Editing a minibinder against a Trebonia universal stress protein

Target, a universal stress protein from Trebonia sp.: MSTDMPATGDVHLVVGYDGSPPATRALDAAVRLLHGRTGSIEVVYIAHLPAVDMLSADAIAGVEDSFDEVSRDLQAQVRDQLRGREDRWVFARGDGAVPDVLIATAARLRDTHPGDTVAIMVGSSSQAMHRVVGSVAVSLARHADVPIMIVP

Starting binder, 65 residues: MKAYYIKYFNKMIEFYDDENGGIYIDPYDVNEDEEDEEVEEVEDISEDEIFEYFGKVLEEWKKKQ

Here is the predicted structure of the unmutated complex.
């Protein structure tokens, strides 16, 4: 190759996002972590669908329309927060339990970016109390197989 | 400072500020909630240094893949 290989060790950060103050702080932390590094942020909104076998096609379409509207609102919030870094992030929607979606997203990024590093970043609403974290953070810490940062 | 947590393999590392003004590094096994090593007090650690620590965790993780 006449060009150097892309730097191995690009960092891809998965951030769960619901527009809450903790999620906003996790996004800020992801930007801060990428300072001086190459890589990306995948911002993930997790949508939970009701049991679809109990819904009509019209009701299912209505639920999907609501998720699309929330996704657009959250994406706009992220765009405002990450203004000036538009080439460093993408926004995605996942369906299911929050820790499961985040873990699956990290696994996909590992598969599609061999040689790079993937990590998960989540916010915590915990005050300065020793070892007090939320249930999503506990589940990630026990079940994820990538590095995690929990941001206060 | 509120607590930061960094997970690396089966270890959780908490950076927390207690009421006495100390900043502590508290490594423990994430599955057992017991300390693997003694809690270490560090003076003057900043958020920048915590983020540098996580950067090193990411580099060490890459080496072990």
């Amino acid at each position: 190759m006449s060009t150097d290989m892309p730097a191995t060790g690009d960092v891809h950060l998965v951030v769960g996002y619901d527009g809450s103050p903790p999620a906003t702080r996790a996004l800020d932390a992801a930007v801060r972590l990428l300072h001086g590094r190459t890589g990306s942020i995948e911002v993930v909104y997790i949508a939970h669908l009701p049991a679809v076998d109990m819904l009509s096609a019209d009701a299912i379409a209505g639920v999907e329309d609501s998720f699309d509207e929330v996704s657009r609102d959250l994406q706009a919030q992220v765009r405002d927060q990450l203004r000036g870094r538009e080439d460093r992030w993408v926004f995605a929607r996942g369906d299911g339990a929050v820790p499961d979606v985040l873990i699956a997203t990290a696994a996909r990024l590992r598969d599609t970016h061999p040689g790079d590093t993937v990590a998960i970043m989540v916010g915590s609403s915990s005050q300065a109390m020793h070892r007090v974290v939320g249930s999503v953070a506990v589940s990630l810490a026990r079940h994820a197989d990538v590095p995690i940062m929990i941001v206060p | 400072m509120k607590a930061y947590y960094i997970k690396y393999f089966n270890k959780m590392i908490e950076f927390y500020d207690d009421e006495n003004g100390g900043i502590y590094i508290d490594p423990y096994d994430v599955n057992e909630d017991e300390e693997d090593e003694e809690v270490e007090e560090v003076e003057d650690i900043s958020e920048d240094e915590i983020f540098e620590y996580f950067g090193k965790v990411l580099e060490e993780w890459k080496k072990k893949q």

The site centres on the target's last strand, Ile148 to Val151, which pairs with the binder's first strand. On one side, the binder's sheet meets a target loop carrying His130 and Arg131. On the other, the binder's helix covers a mostly nonpolar patch formed by target Ala29, Leu33, Ala119, Pro147 and Met149, with Arg32 at its rim. All structures and binding effects here come from computation, not experiment. Each design edits the parent, the best binder so far.

1. Y4R/D33P/D48G vs. the parent: a large predicted advantage to the parent. No reliable pose emerges. Binder Tyr4 had covered target Met149, Val151 and Pro152, and Asp48 had paired with target Arg32, so losing either could matter. The binder's loop residue Asp33 had no steady contact.

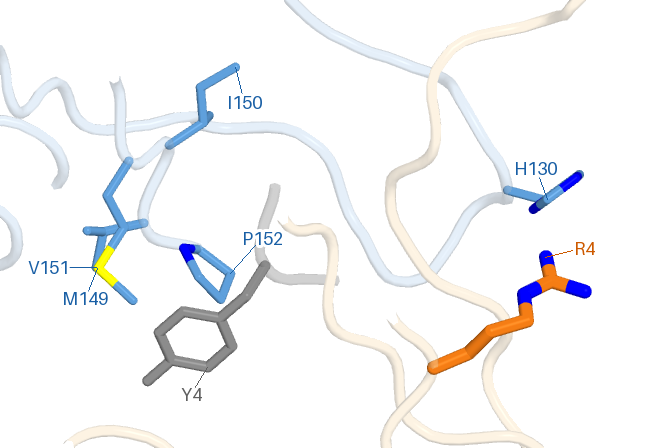
Y4R overlaid on the parent's pose near target Met149, Val151 and Pro152, with the old side chain gray, the new one orange and target residues blue. Only one of the repeated predictions is pictured each time, with dashes for its possible hydrogen bonds; the description keeps to bonds found in a majority of the models.

2. The predicted binding call for K2R/K7R/L58T is no real change, and the parent stays. Binder Arg2 still touches target Pro152, and Thr58 still meets Thr117 and Pro147. Arg7 keeps the strand pairing with target Ile148 and adds a hydrogen bond to the Ala141 backbone. Another long, positive side chain appears acceptable there.

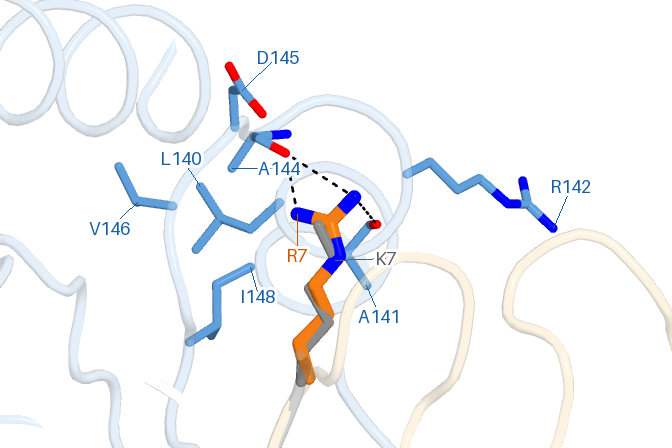
K7R near target Ala141, Ala144 and Ile148.

3. Modeling suggests that with F51D the binder loses much of its affinity. Phe51, on the binder's helix, had rested against target Ala29, Arg32, Leu33 and Met149, and the variant finds no dependable pose. Burying a short, charged side chain in this greasy patch is probably too costly, even beside an arginine.

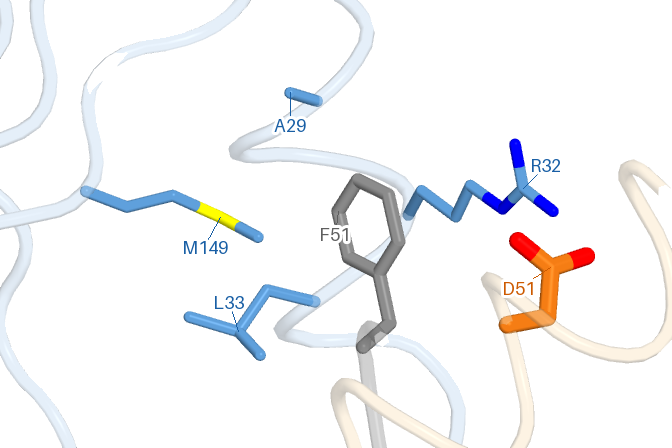
F51D overlaid on the parent's pose near target Ala29, Arg32, Leu33 and Met149.

4. Y4H/V30Q/F54M vs. the parent: the predicted advantage goes to the parent. Binder His4 and Gln30 hold no steady contacts. Met54 keeps target Leu33 and Met149 but loses Ala119, Pro147 and Ile148, and the pose shifts. Thinner nonpolar coverage is a plausible cause, though no edit is isolated.

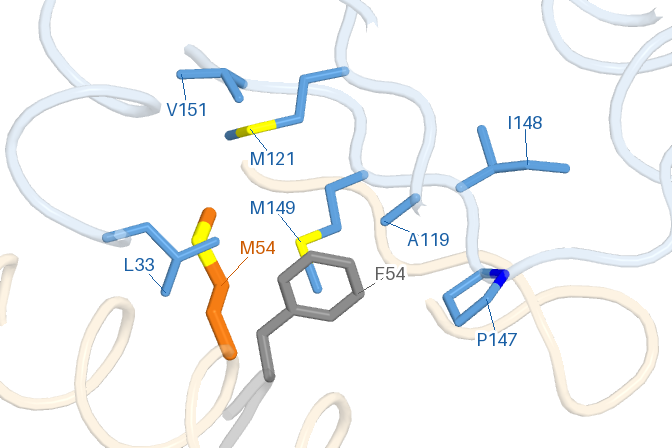
F54M near target Leu33, Ala119, Pro147 and Met149.

5. The computed binding call for K2E/I6L/Y28L is a large loss, with no trustworthy pose. The original binder residues touched target Pro152, Met149 and Arg131, respectively. The edits reverse a charge, remove a strand-favoring branched residue and take an aromatic ring off an arginine, and any of these could contribute.

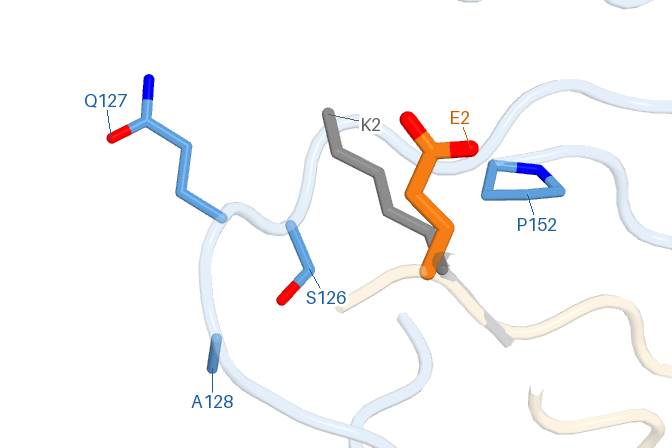
K2E near target Gln127, Ala128 and Pro152.

6. With Y4K/K7I/E14Q, the modeled binder loses affinity sharply and its placement becomes uncertain. Binder Tyr4's ring leaves the end of the target strand. Ile7 cannot make Lys7's side-chain hydrogen bond to target Ala144, and Gln14 removes a negative charge beside target His130 and Arg131.

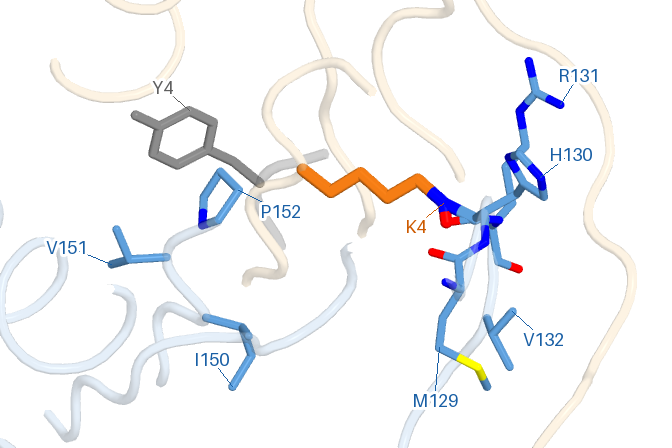
Y4K near target Ile150, Val151 and Pro152.

7. A3K vs. the parent: the predicted advantage goes to the variant, which becomes the parent. Binder Ala3 only grazed target Ile150 and Pro152, whereas Lys3 reaches the backbone of target Gln127 and Met129. These new hydrogen bonds seem to outweigh the one lost between binder Tyr5 and target Arg131.

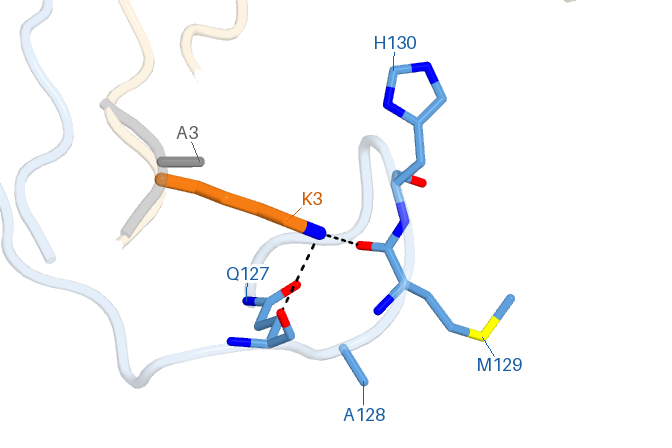
A3K near target Gln127 and Met129.

8. The predicted call for Y5E/F54S/V57Y is a large loss of binding, and no pose is convincing. Binder Tyr5 had lain against target Val133 and Ile150, Phe54 across the nonpolar patch, and Val57 against Pro147. Polar replacements at 5 and 54 probably strip nonpolar contact from both sides of the paired strands.

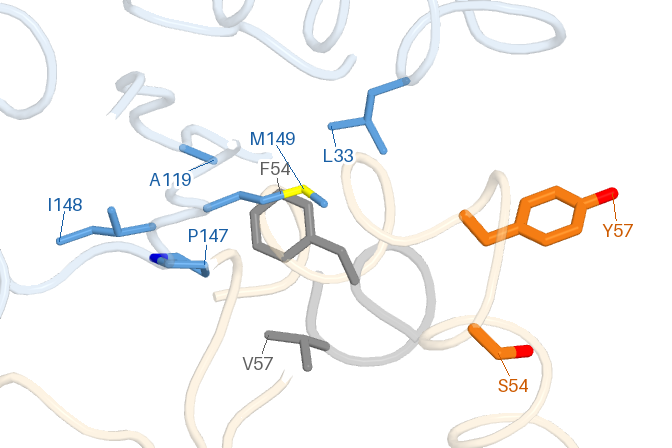
F54S and V57Y overlaid on the parent's pose near target Leu33, Pro147 and Met149.

9. Modeling suggests that K7D/E35N/Q65V costs the binder much of its affinity. Binder Asp7 still pairs with target Ile148 but loses Ala141 and the hydrogen bond to Ala144, plausibly because a carboxylate cannot donate to a backbone carbonyl. Val65 gives up a hydrogen bond to target Arg110, and position 35 remains marginal. New bonds to target Arg142 do not rescue the design.

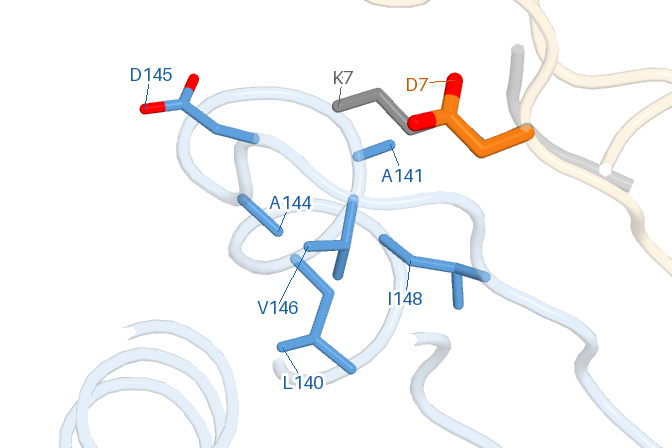
K7D near target Ala141, Ala144 and Ile148.

10. K3A/E35I/F51L vs. the parent: the computed advantage goes to the variant, and all these edits carry forward. Restored binder Ala3 trades its hydrogen bonds for contact with target Met129, while Tyr5 bonds to the Met129 and Arg131 backbone. Leu51 keeps target Ala29, Arg32 and Met149 but loses Leu33, and Ile35 has no steady partner. No one edit can take the credit, but position 51 evidently need not be aromatic.

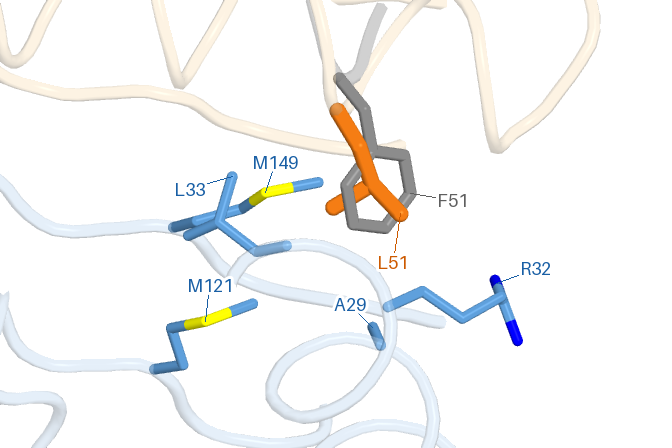
F51L near target Ala29, Arg32, Leu33 and Met149.

11. The modeled binding call for A3K/F54N/G55D is a large loss, without a reliable pose. Binder Lys3 helped earlier, so suspicion falls on the helix. Asn54 puts a polar amide where phenylalanine covered target Leu33, Met121 and Met149, and Asp55 adds a charge near Leu33.

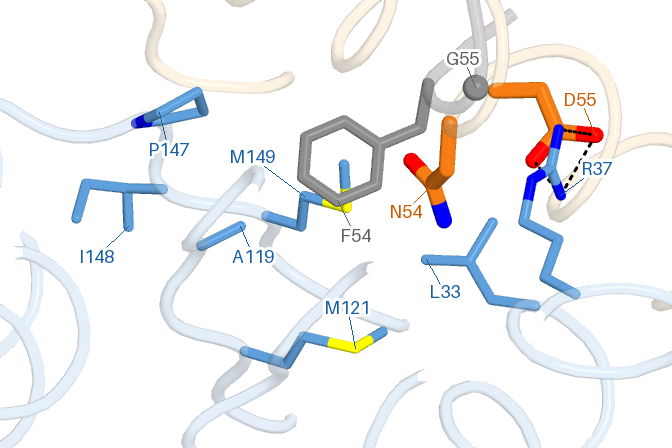
F54N and G55D near target Leu33, Arg37, Met121 and Met149.

12. With Y5L/Y8F/K63I, the binder is predicted to lose a great deal of affinity. Binder Leu5 still pairs with target Ile150 but loses Val133 and the hydrogen bonds to Met129 and Arg131. Phe8 slips off target Pro147, and position 63 remains out of contact. The pose shifts, and binder Glu47 loses its salt bridge to target Arg32.

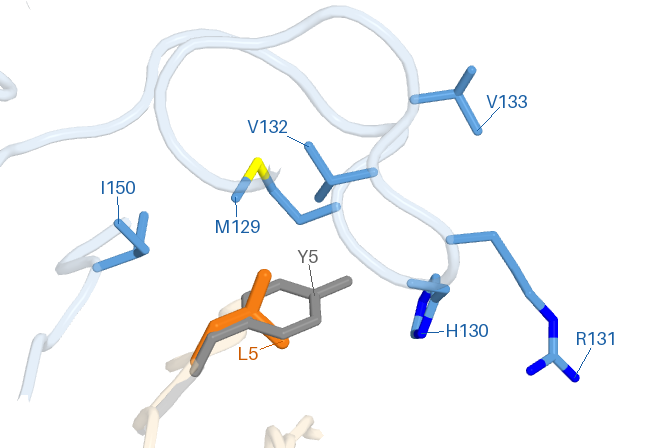
Y5L near target Met129, Arg131, Val133 and Ile150.

13. Y5R/L51F/K63E vs. the parent: a large predicted advantage to the parent. Binder Arg5 keeps target Val133 and Ile150 and bonds to the Met129 and Val132 backbone. Phe51 regains target Leu33, Phe54 loses Met121, and Glu63 has no steady partner. These contacts do not explain so large a drop.

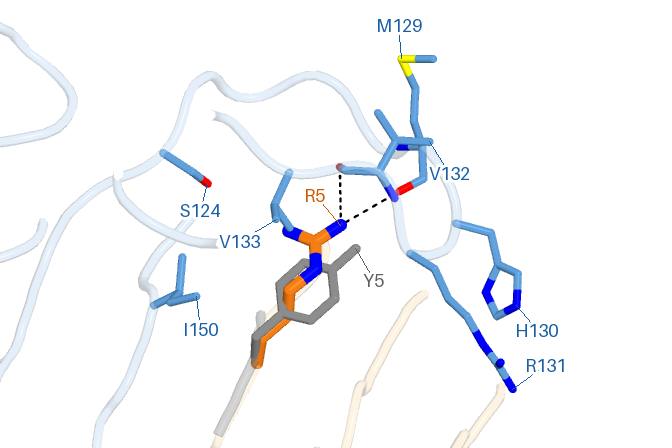
Y5R near target Met129, Val132, Val133 and Ile150.

14. The computed binding call for E14Q/D26N/F54V is a large loss, and the pose is unresolved. The binder gives up the acids facing target His130 and Arg131, including Asp26's salt bridge. Val54 is nonpolar but probably too short to span the patch from target Leu33 to Pro147. Either change could be responsible.

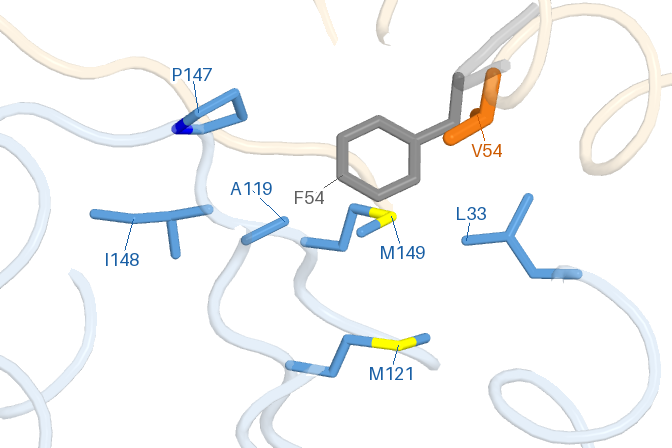
F54V near target Leu33, Ala119, Pro147 and Met149.

15. Modeling suggests that with Y16T the binder loses affinity. Tyr16, on the binder's second strand, had leaned on target His130, and threonine makes no steady contact. Binder Tyr5 also loses its bond to target Met129. This lone edit suggests that a large ring helps hold the target loop.

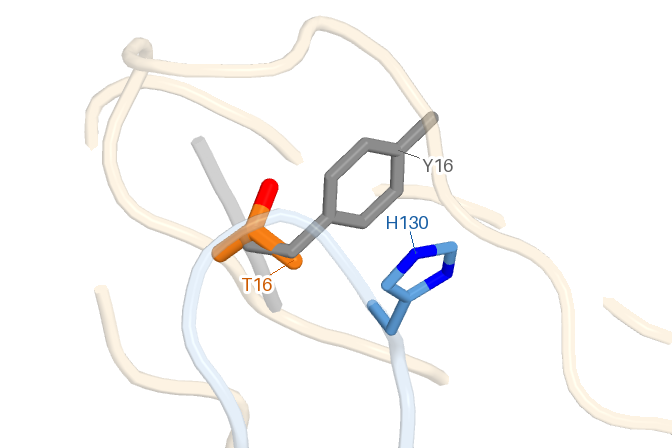
Y16T near target His130.

16. K2H/L51Q/L58M vs. the parent: the parent is far ahead in predicted binding, and the variant has no credible pose. Binder Lys2 had touched target Pro152, close to the like charge of Arg25, and Leu58 had met Thr117 and Pro147. Gln51 brings a polar group to target Ala29 and Met149, which echoes F51D but is not isolated here.

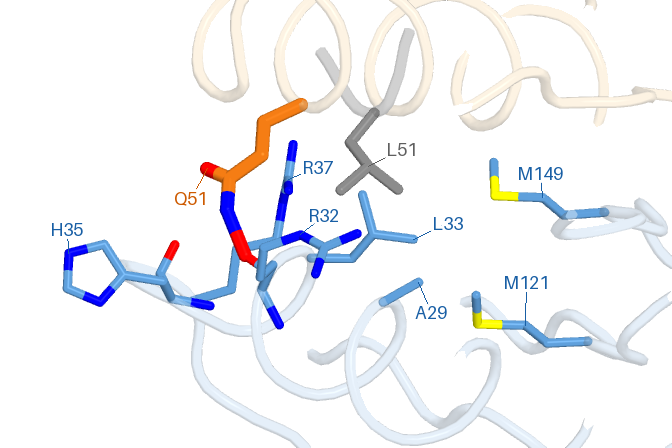
L51Q near target Ala29, Arg32 and Met149.

17. The predicted binding call for K7L/E47W/L58Y is a large loss, again with no settled pose. Binder Leu7 cannot make lysine's hydrogen bond to target Ala141, and Trp47 cannot form a salt bridge with Arg32. Tyr58 may also crowd target Thr117.

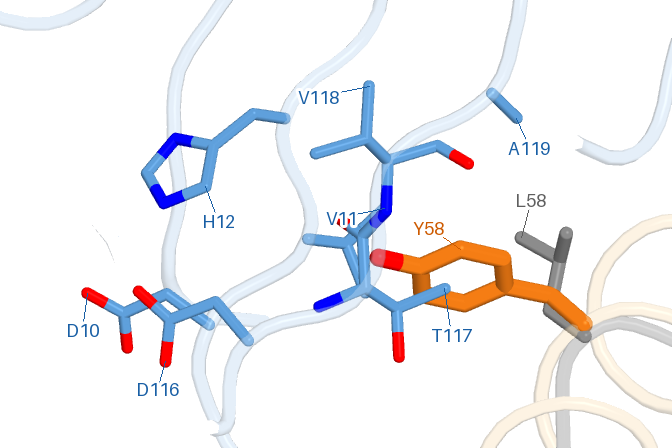
L58Y overlaid on the parent's pose near target Val11, Thr117 and Ala119.

18. With E59S, the modeled binder retains about the same affinity, and the parent stays. Binder Glu59 only brushed target Arg37, and Ser59 only brushes Ala7 and Thr8. Neighboring helix residues pick up target Val11 and Gly115 without clear benefit, so this position appears peripheral.

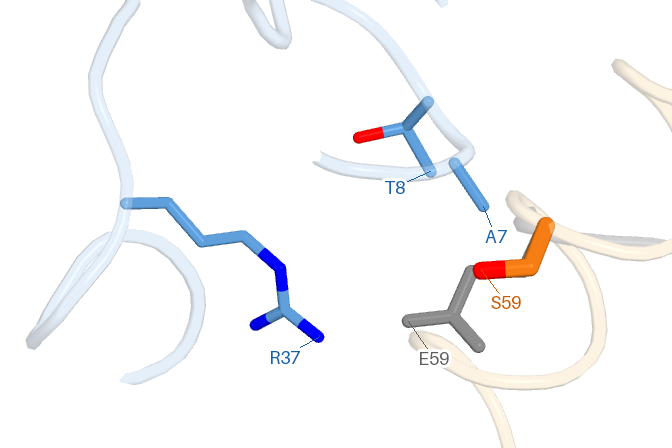
E59S near target Ala7, Thr8 and Arg37.

19. Y16W/D17Q/G55L vs. the parent: the predicted advantage goes to the variant, and its edits are kept. Binder Trp16 maintains a ring against target His130, and Gln17 makes no steady contact. Leu55 settles onto target Leu33 and Arg37, which glycine hardly reached, while Leu51 gains Leu33 and Leu58 gains Val11. Fuller helix packing may outweigh Tyr5's lost hydrogen bonds to the target loop, though the edits are not separated.

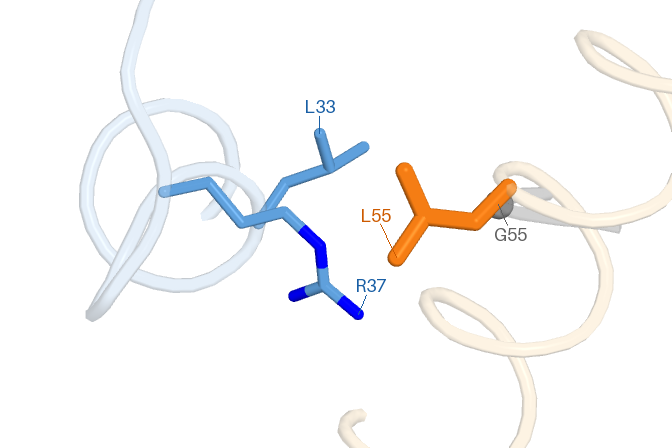
G55L near target Leu33 and Arg37.

Design 19 is the best overall and is predicted to bind far better than the start, with a confidently modeled interface. It carries Y16W/D17Q/E35I/F51L/G55L.

Final binder: MKAYYIKYFNKMIEFWQDENGGIYIDPYDVNEDEIDEEVEEVEDISEDEILEYFLKVLEEWKKKQ

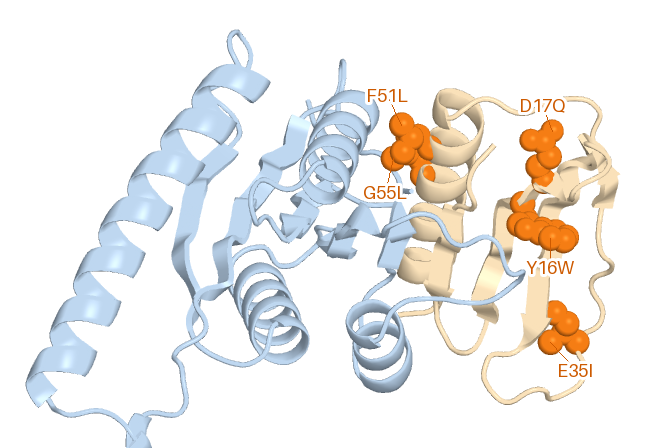
The final complex, with the target pale blue, the binder pale orange and side chains that differ from the start as orange spheres.

The predictions favor a binder that pairs its first strand with target Ile148 and Ile150 and covers the surfaces on both sides. Along that strand, the better designs keep tyrosine at binder positions 4 and 5, and a long, positive hydrogen-bond donor at 7, facing target Ala141. The target's His130 and Arg131 loop is best met by an aromatic ring at binder position 16, alongside Glu14, Asp26 and Tyr28.

On the binder's helix, the predictions favor nonpolar bulk over target Leu33, Pro147 and Met149: leucine or phenylalanine at 51, phenylalanine at 54, and leucine at 55 and 58, with Trp61 beside them. Binder Glu47 and Asp48 pair with target Arg32 at the rim. The clearest things to avoid, each shown by a single edit, are an acid at 51 and a small side chain at 16. Replacing Tyr4, Tyr5 or Phe54, or removing the positive charge at 7 or the acids facing the target's arginines, also looks unfavorable, though that evidence comes only from combined edits.